The target, a DUF2240 family protein from Methanomethylovorans: MDEFLCVVSAPFKQHATDRISIRDFEFALSFGLKWMSPENASKVRDTALALRLLEADENKLVPTFDIGKVEIPRGFRPSEKIFHERPLIEQIMAMIAACSGMDNRNVAALISRKQETLGDMVDIEIAALVVAREIGCDISRIYPKVLADMFPNME

The starting design, a 68-residue minibinder: SDKAYEEVLKLIKELEEIVKNDPDFQEIVALLKDFFIAEYPKLSPEGREKFAEDFAEQLGKLIAAIKQ

Backbone model:
Amino acid sequence: MDEFLCVVSAPFKQHATDRISIRDFEFALSFGLKWMSPENASKVRDTALALRLLEADENKLVPTFDIGKVEIPRGFRPSEKIFHERPLIEQIMAMIAACSGMDNRNVAALISRKQETLGDMVDIEIAALVVAREIGCDISRIYPKVLADMFPNME
Amino acid sequence: SDKAYEEVLKLIKELEEIVKNDPDFQEIVALLKDFFIAEYPKLSPEGREKFAEDFAEQLGKLIAAIKQ
């Protein structure tokens, strides 16, 4: 998470702004910093939007966190693991933490208790969606991905 | 086509009755309903029928599990 947060914040720090175009965000990560391919820069954007670390306002991206509090180490370069698809449960937990301000331990505890309340009849990702919706988080972008795993023939 | 769609809606209504006293399961059923209604129209005619048949099968499994 800290590594991904550094990656998401870097385009804004490079431009000394809290608001940049989608193109400038992706260009900064790919051709500017030379950290990743343009394709992977688009994946970073999509993941950050799904996690609510960024919000889209017209054609601009705006962080939901204070970019000034993120310190990017000198010589930082993202590892390849930020490009691997993260498990859906991790994506939902990150979304809940960003939406609620709760730390990861409290988010995990809430989800675990919810799954127990549901009699362990549902996958933990479903329990996490129920928690997210109860808190008032916007699950509209992620819940179809979670439910599609229950219906593999949709592909 | 309309048969599979109506079967899904019937099973959703059955689920809603089964879970009417359980707010957490009510939320799950609401998510399933919203998902089906949103995704069904996005598919091709043949994709819609397959989706609805698979969805009905999964709903039936869920109903059976809850009745245990």
């Amino acid at each position: 998470m800290d590594e991904f947060l550094c990656v998401v914040s870097a385009p804004f720090k490079q431009h000394a702004t809290d608001r940049i175009s989608i193109r400038d965000f992706e260009f900064a990560l790919s051709f500017g910093l030379k950290w990743m391919s343009p394709e992977n820069a688009s994946k970073v954007r999509d993941t950050a939007l799904a996690l609510r670390l960024l919000e889209a306002d017209e054609n601009k991206l705006v962080p939901t966190f204070d970019i000034g509090k993120v310190e990017i180490p000198r010589g930082f370069r993202p590892s390849e693991k930020i490009f691997h698809e993260r498990p859906l449960i991790e994506q939902i937990m990150a979304m809940i933490a960003a939406c609620s301000g709760m730390d990861n331990r409290n988010v995990a505890a809430l989800i675990s208790r919810k799954q127990e309340t549901l009699g362990d009849m549902v996958d933990i990702e479903i329990a996490a969606l129920v928690v997210a919706r109860e808190i008032g988080c916007d699950i509209s972008r992620i819940y179809p991905k979670v439910l599609a795993d229950m219906f593999p023939n949709m592909e | 086509s309309d048969k599979a769609y109506e079967e899904v809606l019937k099973l959703i209504k059955e689920l809603e009755e089964i879970v009417k006293n359980d707010p957490d399961f009510q939320e799950i059923v609401a998510l399933l309903k919203d998902f089906f209604i949103a995704e069904y129209p996005k598919l091709s005619p043949e994709g819609r029928e397959k989706f609805a048949e698979d969805f009905a099968e999964q709903l039936g499994k869920l109903i059976a599990a809850i009745k245990q």

The site is a largely hydrophobic stretch of the target running from L118 to F151, bordered by charged K114, R133 and E134 and ending in a loop. The binder lays its second helix across this surface, while its third helix meets the loop. Every structure and outcome here is computed, and nothing has been measured.

Each candidate is compared with the parent, the best design so far. Substitutions are always in the binder, and the contacts named are target residues.

We begin with A30S/F51Y, where A30 grazes R133 and F51 rests on M154. Is it true that this candidate binds more poorly than the parent?

Result: Yes, predicted binding is weaker, and the parent stays. The complex cannot be placed reliably, so contacts offer no explanation. Both substitutions add a hydroxyl, and neither can be singled out.

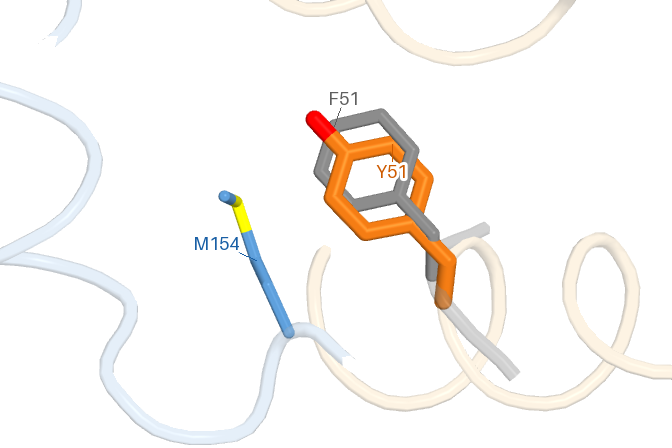
F51Y beside target M154, with the old side chain in gray, the new one in orange and target residues in blue. Throughout, dashed lines are the polar contacts of just the one model drawn; the text goes by what most predictions agree on, which may be fewer bonds.

D54, on the third helix, hydrogen bonds to N153. Does D54N retain, exceed or fall short of the parent's binding?

Result: It exceeds it in the prediction and becomes the parent. N54 only brushes F151 and P152, while binder L43 and F51 now meet N153 and contacts with M154 shift. Removing a negative charge near the target's acidic tail may help.

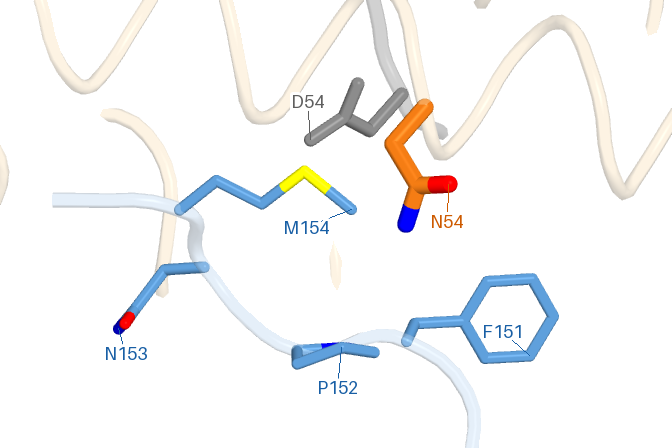
D54N with target F151, P152, N153 and M154.

L31, in the middle of the second helix, sits against L129, I139 and Y143. What should we expect from L31I?

Result: Much weaker predicted binding, with no dependable pose. Isoleucine branches closer to the backbone than leucine, so shape probably matters in this hydrophobic pocket.

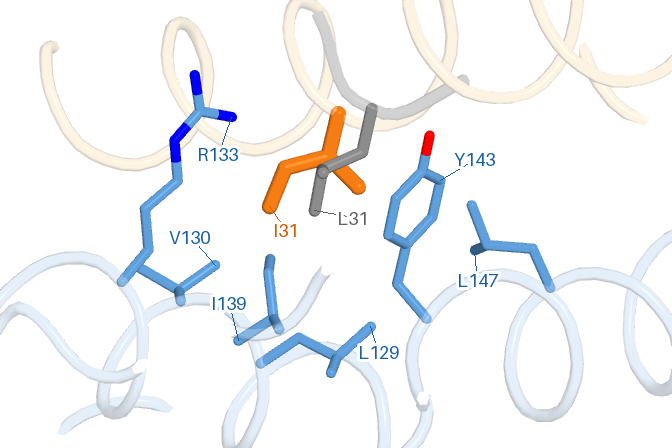
L31I among target L129, I139 and Y143.

F51 now lies against N153. If we introduce F51W, should the binder improve?

Result: Yes, improvement is predicted, and W51 is carried forward. It leans on F151 and hydrogen bonds to its backbone, and binder F35 regains contact with F151. Tryptophan probably suits this spot because it combines a broad ring with a well-placed NH donor.

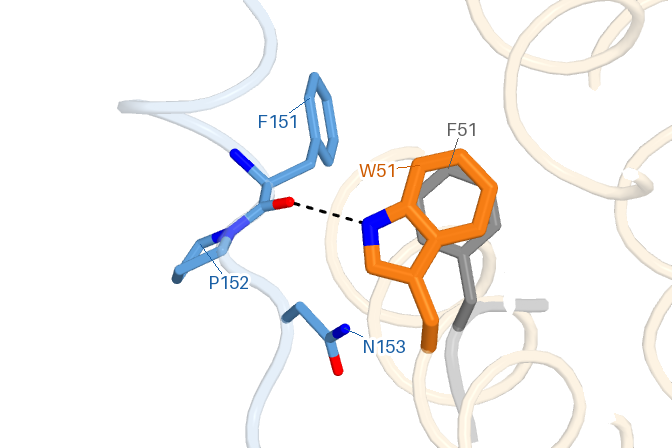
F51W with target F151, P152 and N153.

E27, on the second helix, lies along R133 and forms a salt bridge with it. Does E27I make a poorer binder?

Result: No, it is predicted to bind more strongly and becomes the parent. I27 touches both V130 and R133. Covering valine and the arginine's carbon chain seems to be worth more than the salt bridge.

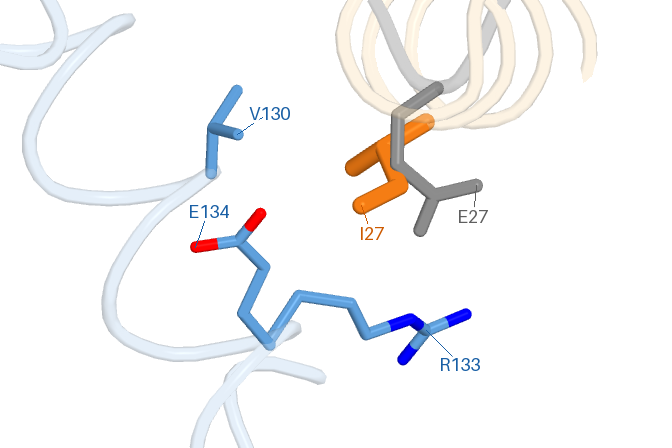
E27I with target V130, R133 and E134.

F35, further along that helix, nestles among P144, L147, A148 and F151. Does F35Y keep, surpass or fall below the parent's binding?

Result: It roughly keeps it in the model, and the parent stays. Y35 contacts Y143, P144 and L147 and hydrogen bonds to the A148 backbone. That bond may just offset the lost F151 contact.

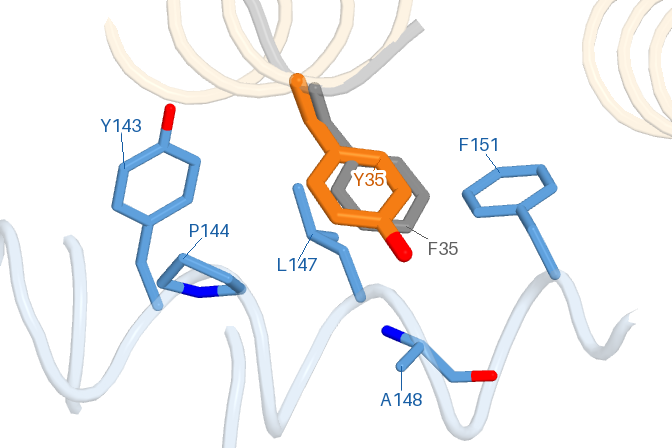
F35Y with target Y143, P144, L147, A148 and F151.

What is the expected outcome of F35W, in that same pocket of P144, L147, A148 and F151?

Result: Sharply diminished predicted binding. W35 keeps all these neighbors and adds Y143, but binder W51 no longer rests on F151. The double ring may be too bulky, disturbing the packing nearby.

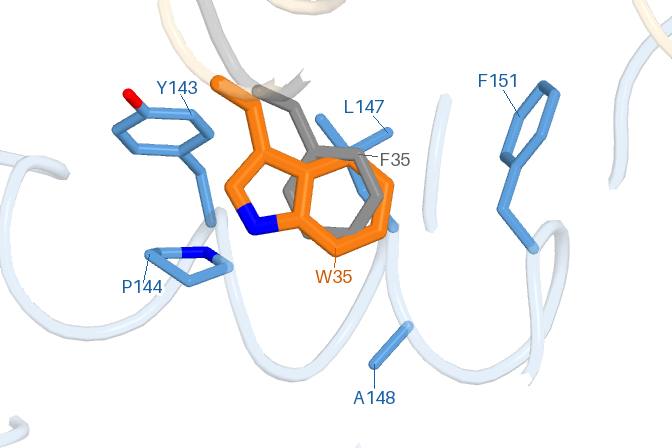
F35W with target Y143, P144, L147, A148 and F151.

F25, early in the second helix, covers L118 and M121, while N54 has no lasting contact. Should F25Y/N54H bring an improvement?

Result: No meaningful change is predicted, so the parent stays. Y25 touches L118 and hydrogen bonds to its backbone but leaves M121, and H54 reaches M154. Gains and losses may cancel.

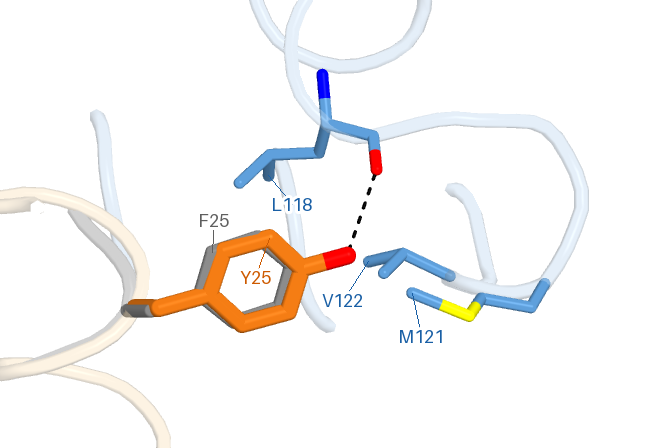
F25Y with target L118, M121 and V122.

L43, in a binder loop, touches N153, and F55, on the third helix, touches F151. Is L43I/F55L a weaker binder than the parent?

Result: Yes, according to the prediction. Both new residues keep their partners, but binder F35 and W51 stop packing against F151, and F25 leaves M121. The F55 ring may help organize the aromatic cluster, though L43I could also contribute.

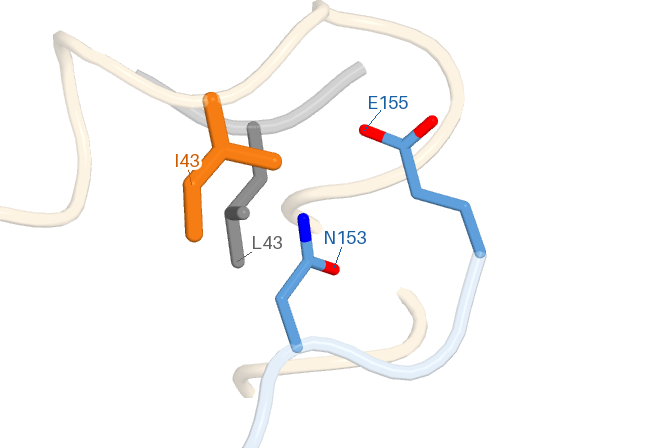
L43I with target N153 and E155.

Next is F35K/A65K, with F35 in its hydrophobic pocket and A65, late in the third helix, skimming M121. Does this match, beat or trail the parent?

Result: It trails far behind in predicted binding. K35 touches L147 and F151 and hydrogen bonds to N153, while K65 meets M121 and bonds to its backbone. Binder W51 loses its hold on F151. A charge replacing the pocket's ring is a plausible cause, but the two effects cannot be separated.

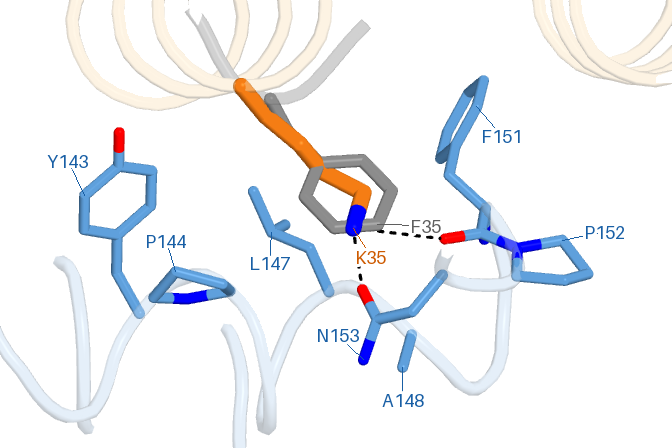
F35K with target P144, L147, A148, F151 and N153.

What should we expect from F25M/F55L, given that F25 covers L118 and M121 and F55 meets F151?

Result: Reduced predicted binding. M25 only grazes L118. L55 still touches F151, but binder F35 and W51 again lose their packing there. The repeat casts suspicion on F55L, although it is never tested alone.

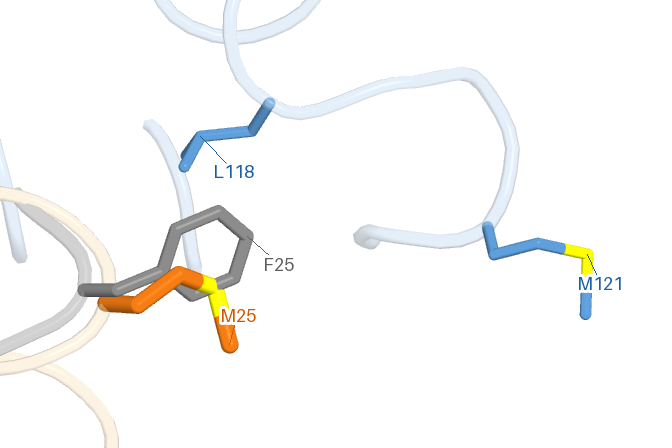
F25M with target L118 and M121.

L32, on the second helix, also touches F151. Would L32V improve the binder?

Result: No, a decline is predicted. V32 contacts L147 and F151, yet binder W51 no longer lies against F151. A short, branched side chain may support this cluster less well.

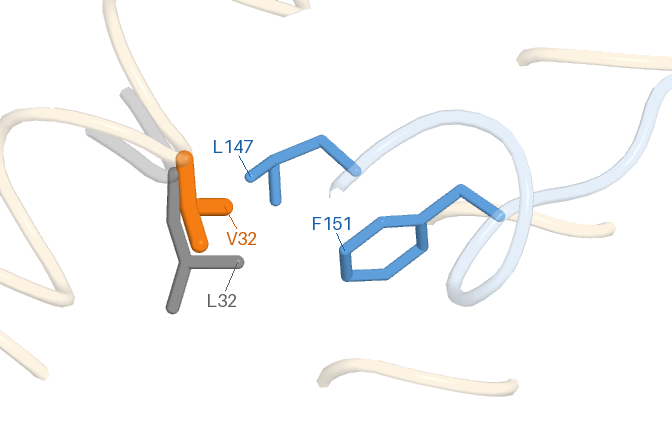
L32V with target L147 and F151.

L32 and Q58 both contact F151, from neighboring helices. Does L32Y/Q58M bind more poorly?

Result: No, predicted binding is comparable, and the parent stays. Y32 contacts L147 instead, M58 keeps F151, and binder I28 gains V122 while F35 loses F151. The trade appears roughly even.

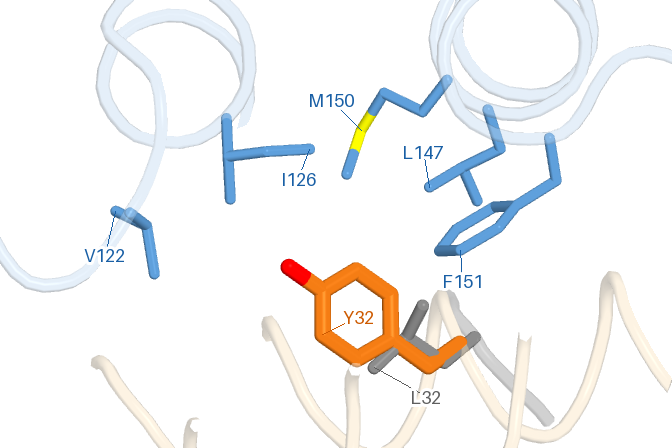
L32Y with target V122, I126, L147, M150 and F151.

K3, at the start of the first helix, makes no consistent target contact. Does K3P retain, exceed or fall short of the parent's binding?

Result: It retains it in the prediction and is not adopted. P3 is also off the interface, and a helix's first turn generally tolerates proline.

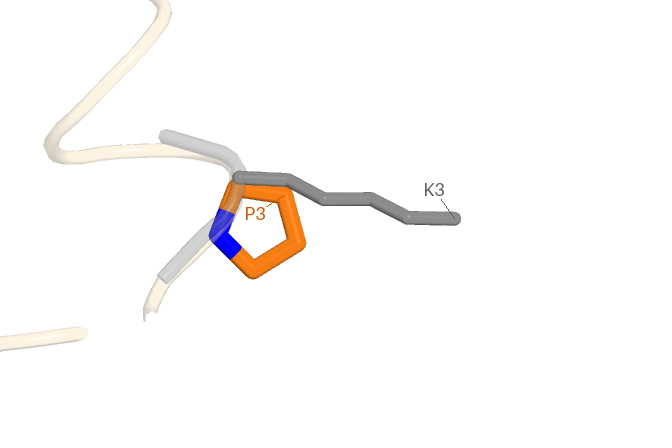
K3P, with no target residue near enough to draw.

D24 touches K114, L118 and V130, forming a salt bridge with K114 but sitting near the like charge of E134. What is the likely outcome of D24N?

Result: Essentially unchanged predicted binding, so the parent stays. N24 keeps the packing and hydrogen bonds to K114. Losing an attraction and a repulsion together may balance out.

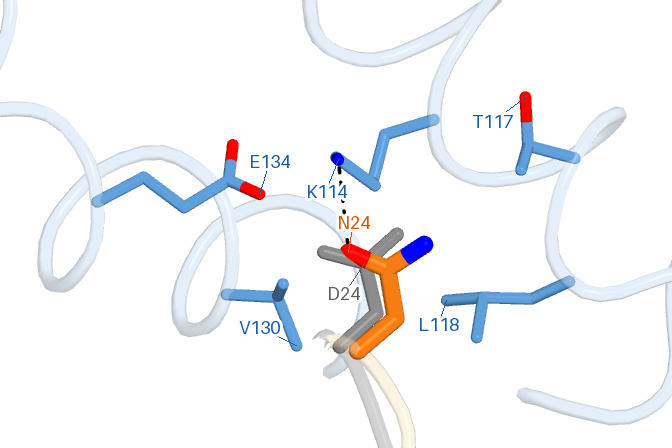
D24N with target K114, L118, V130 and E134.

If we introduce L31V, where leucine meets L129, I139 and Y143, should binding improve?

Result: No, a steep decline is predicted. V31 touches Y143 and L147 but loses L129 and I139. Valine seems to lack the reach, and it shares isoleucine's early branch.

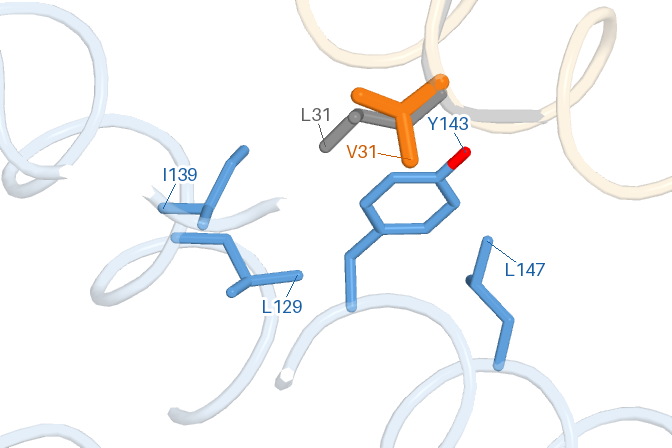
L31V with target L129, I139, Y143 and L147.

Does F25L, replacing the ring that covers L118 and M121, weaken binding?

Result: No, modelled binding is similar, and the parent stays. L25 keeps both contacts, suggesting that they do not require an aromatic ring.

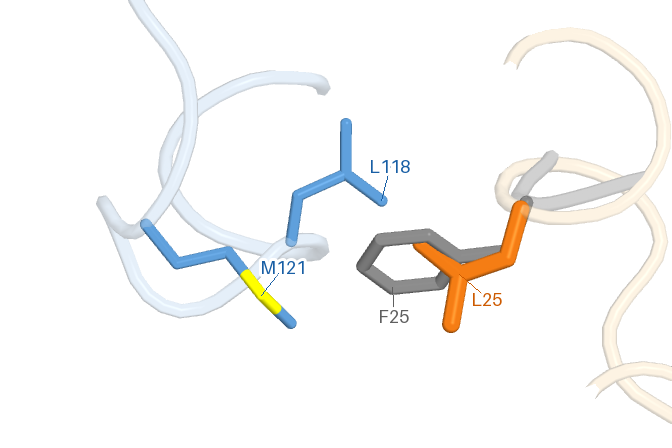
F25L with target L118 and M121.

L31G removes the side chain that meets L129, I139 and Y143. Does binding hold, rise or fall?

Result: It falls a long way in the prediction. G31 scarcely reaches Y143 and L147, and a new hydrogen bond from binder I28's backbone to Y143 does not compensate. Glycine probably leaves the pocket empty and may loosen the helix.

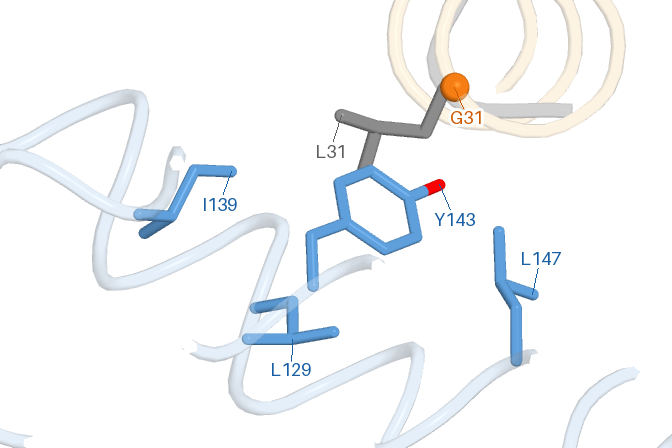
L31G with target L129, I139, Y143 and L147.

D24 pairs with K114 near E134, and F25 covers L118 and M121. What should we expect from D24S/F25W?

Result: Improved predicted binding, making this the new parent. S24 hydrogen bonds to both K114 and E134, W25 spans L118, M121 and V122, and binder I27 gains E134. A neutral hydroxyl between opposite charges and a wider hydrophobic face could each help, but neither is tested alone.

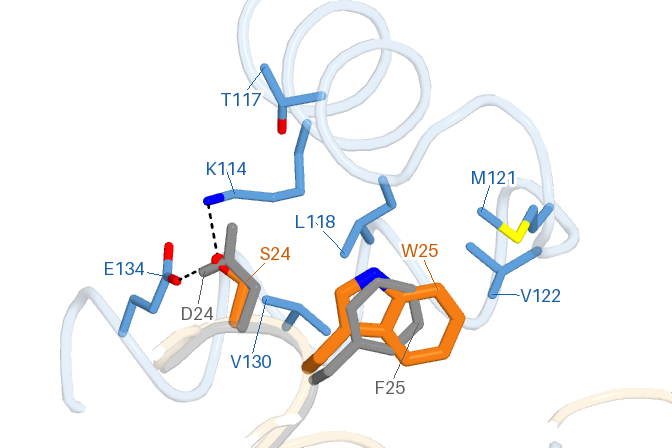
D24S/F25W with target K114, L118, M121, V122 and E134.

That candidate, carrying D24S/F25W/E27I/F51W/D54N, is the best overall. It is predicted to bind far better than the starting design, with a confidently modelled interface.

The final sequence: SDKAYEEVLKLIKELEEIVKNDPSWQIIVALLKDFFIAEYPKLSPEGREKWAENFAEQLGKLIAAIKQ

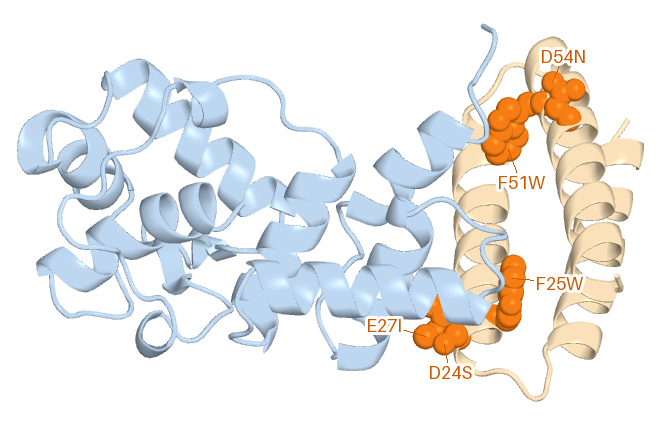
The final complex, with the target in pale blue, the binder in pale orange and side chains that differ from the start as orange spheres.

Against this target, the predictions favor a hydrophobic second helix anchored by binder L31 and F35. Position 31 wants leucine to reach target L129, I139 and Y143. Position 35 wants a single aromatic ring, phenylalanine or tyrosine, beside target P144 and L147. Binder I27 and the untested I28 extend this surface over target V130.

Around target F151, the predictions favor tryptophan at binder position 51 for both packing and a backbone hydrogen bond, supported by L32 and probably F55. At the edges, they favor neutral asparagine at 54 and, as a pair, serine at 24 between target K114 and E134 with tryptophan at 25 over target L118, M121 and V122.

The choices to avoid are isoleucine, valine or glycine at 31, tryptophan and probably lysine at 35, valine at 32, and probably leucine at 55. Neither starting salt bridge proves essential in these models, where close hydrophobic fit appears to matter more.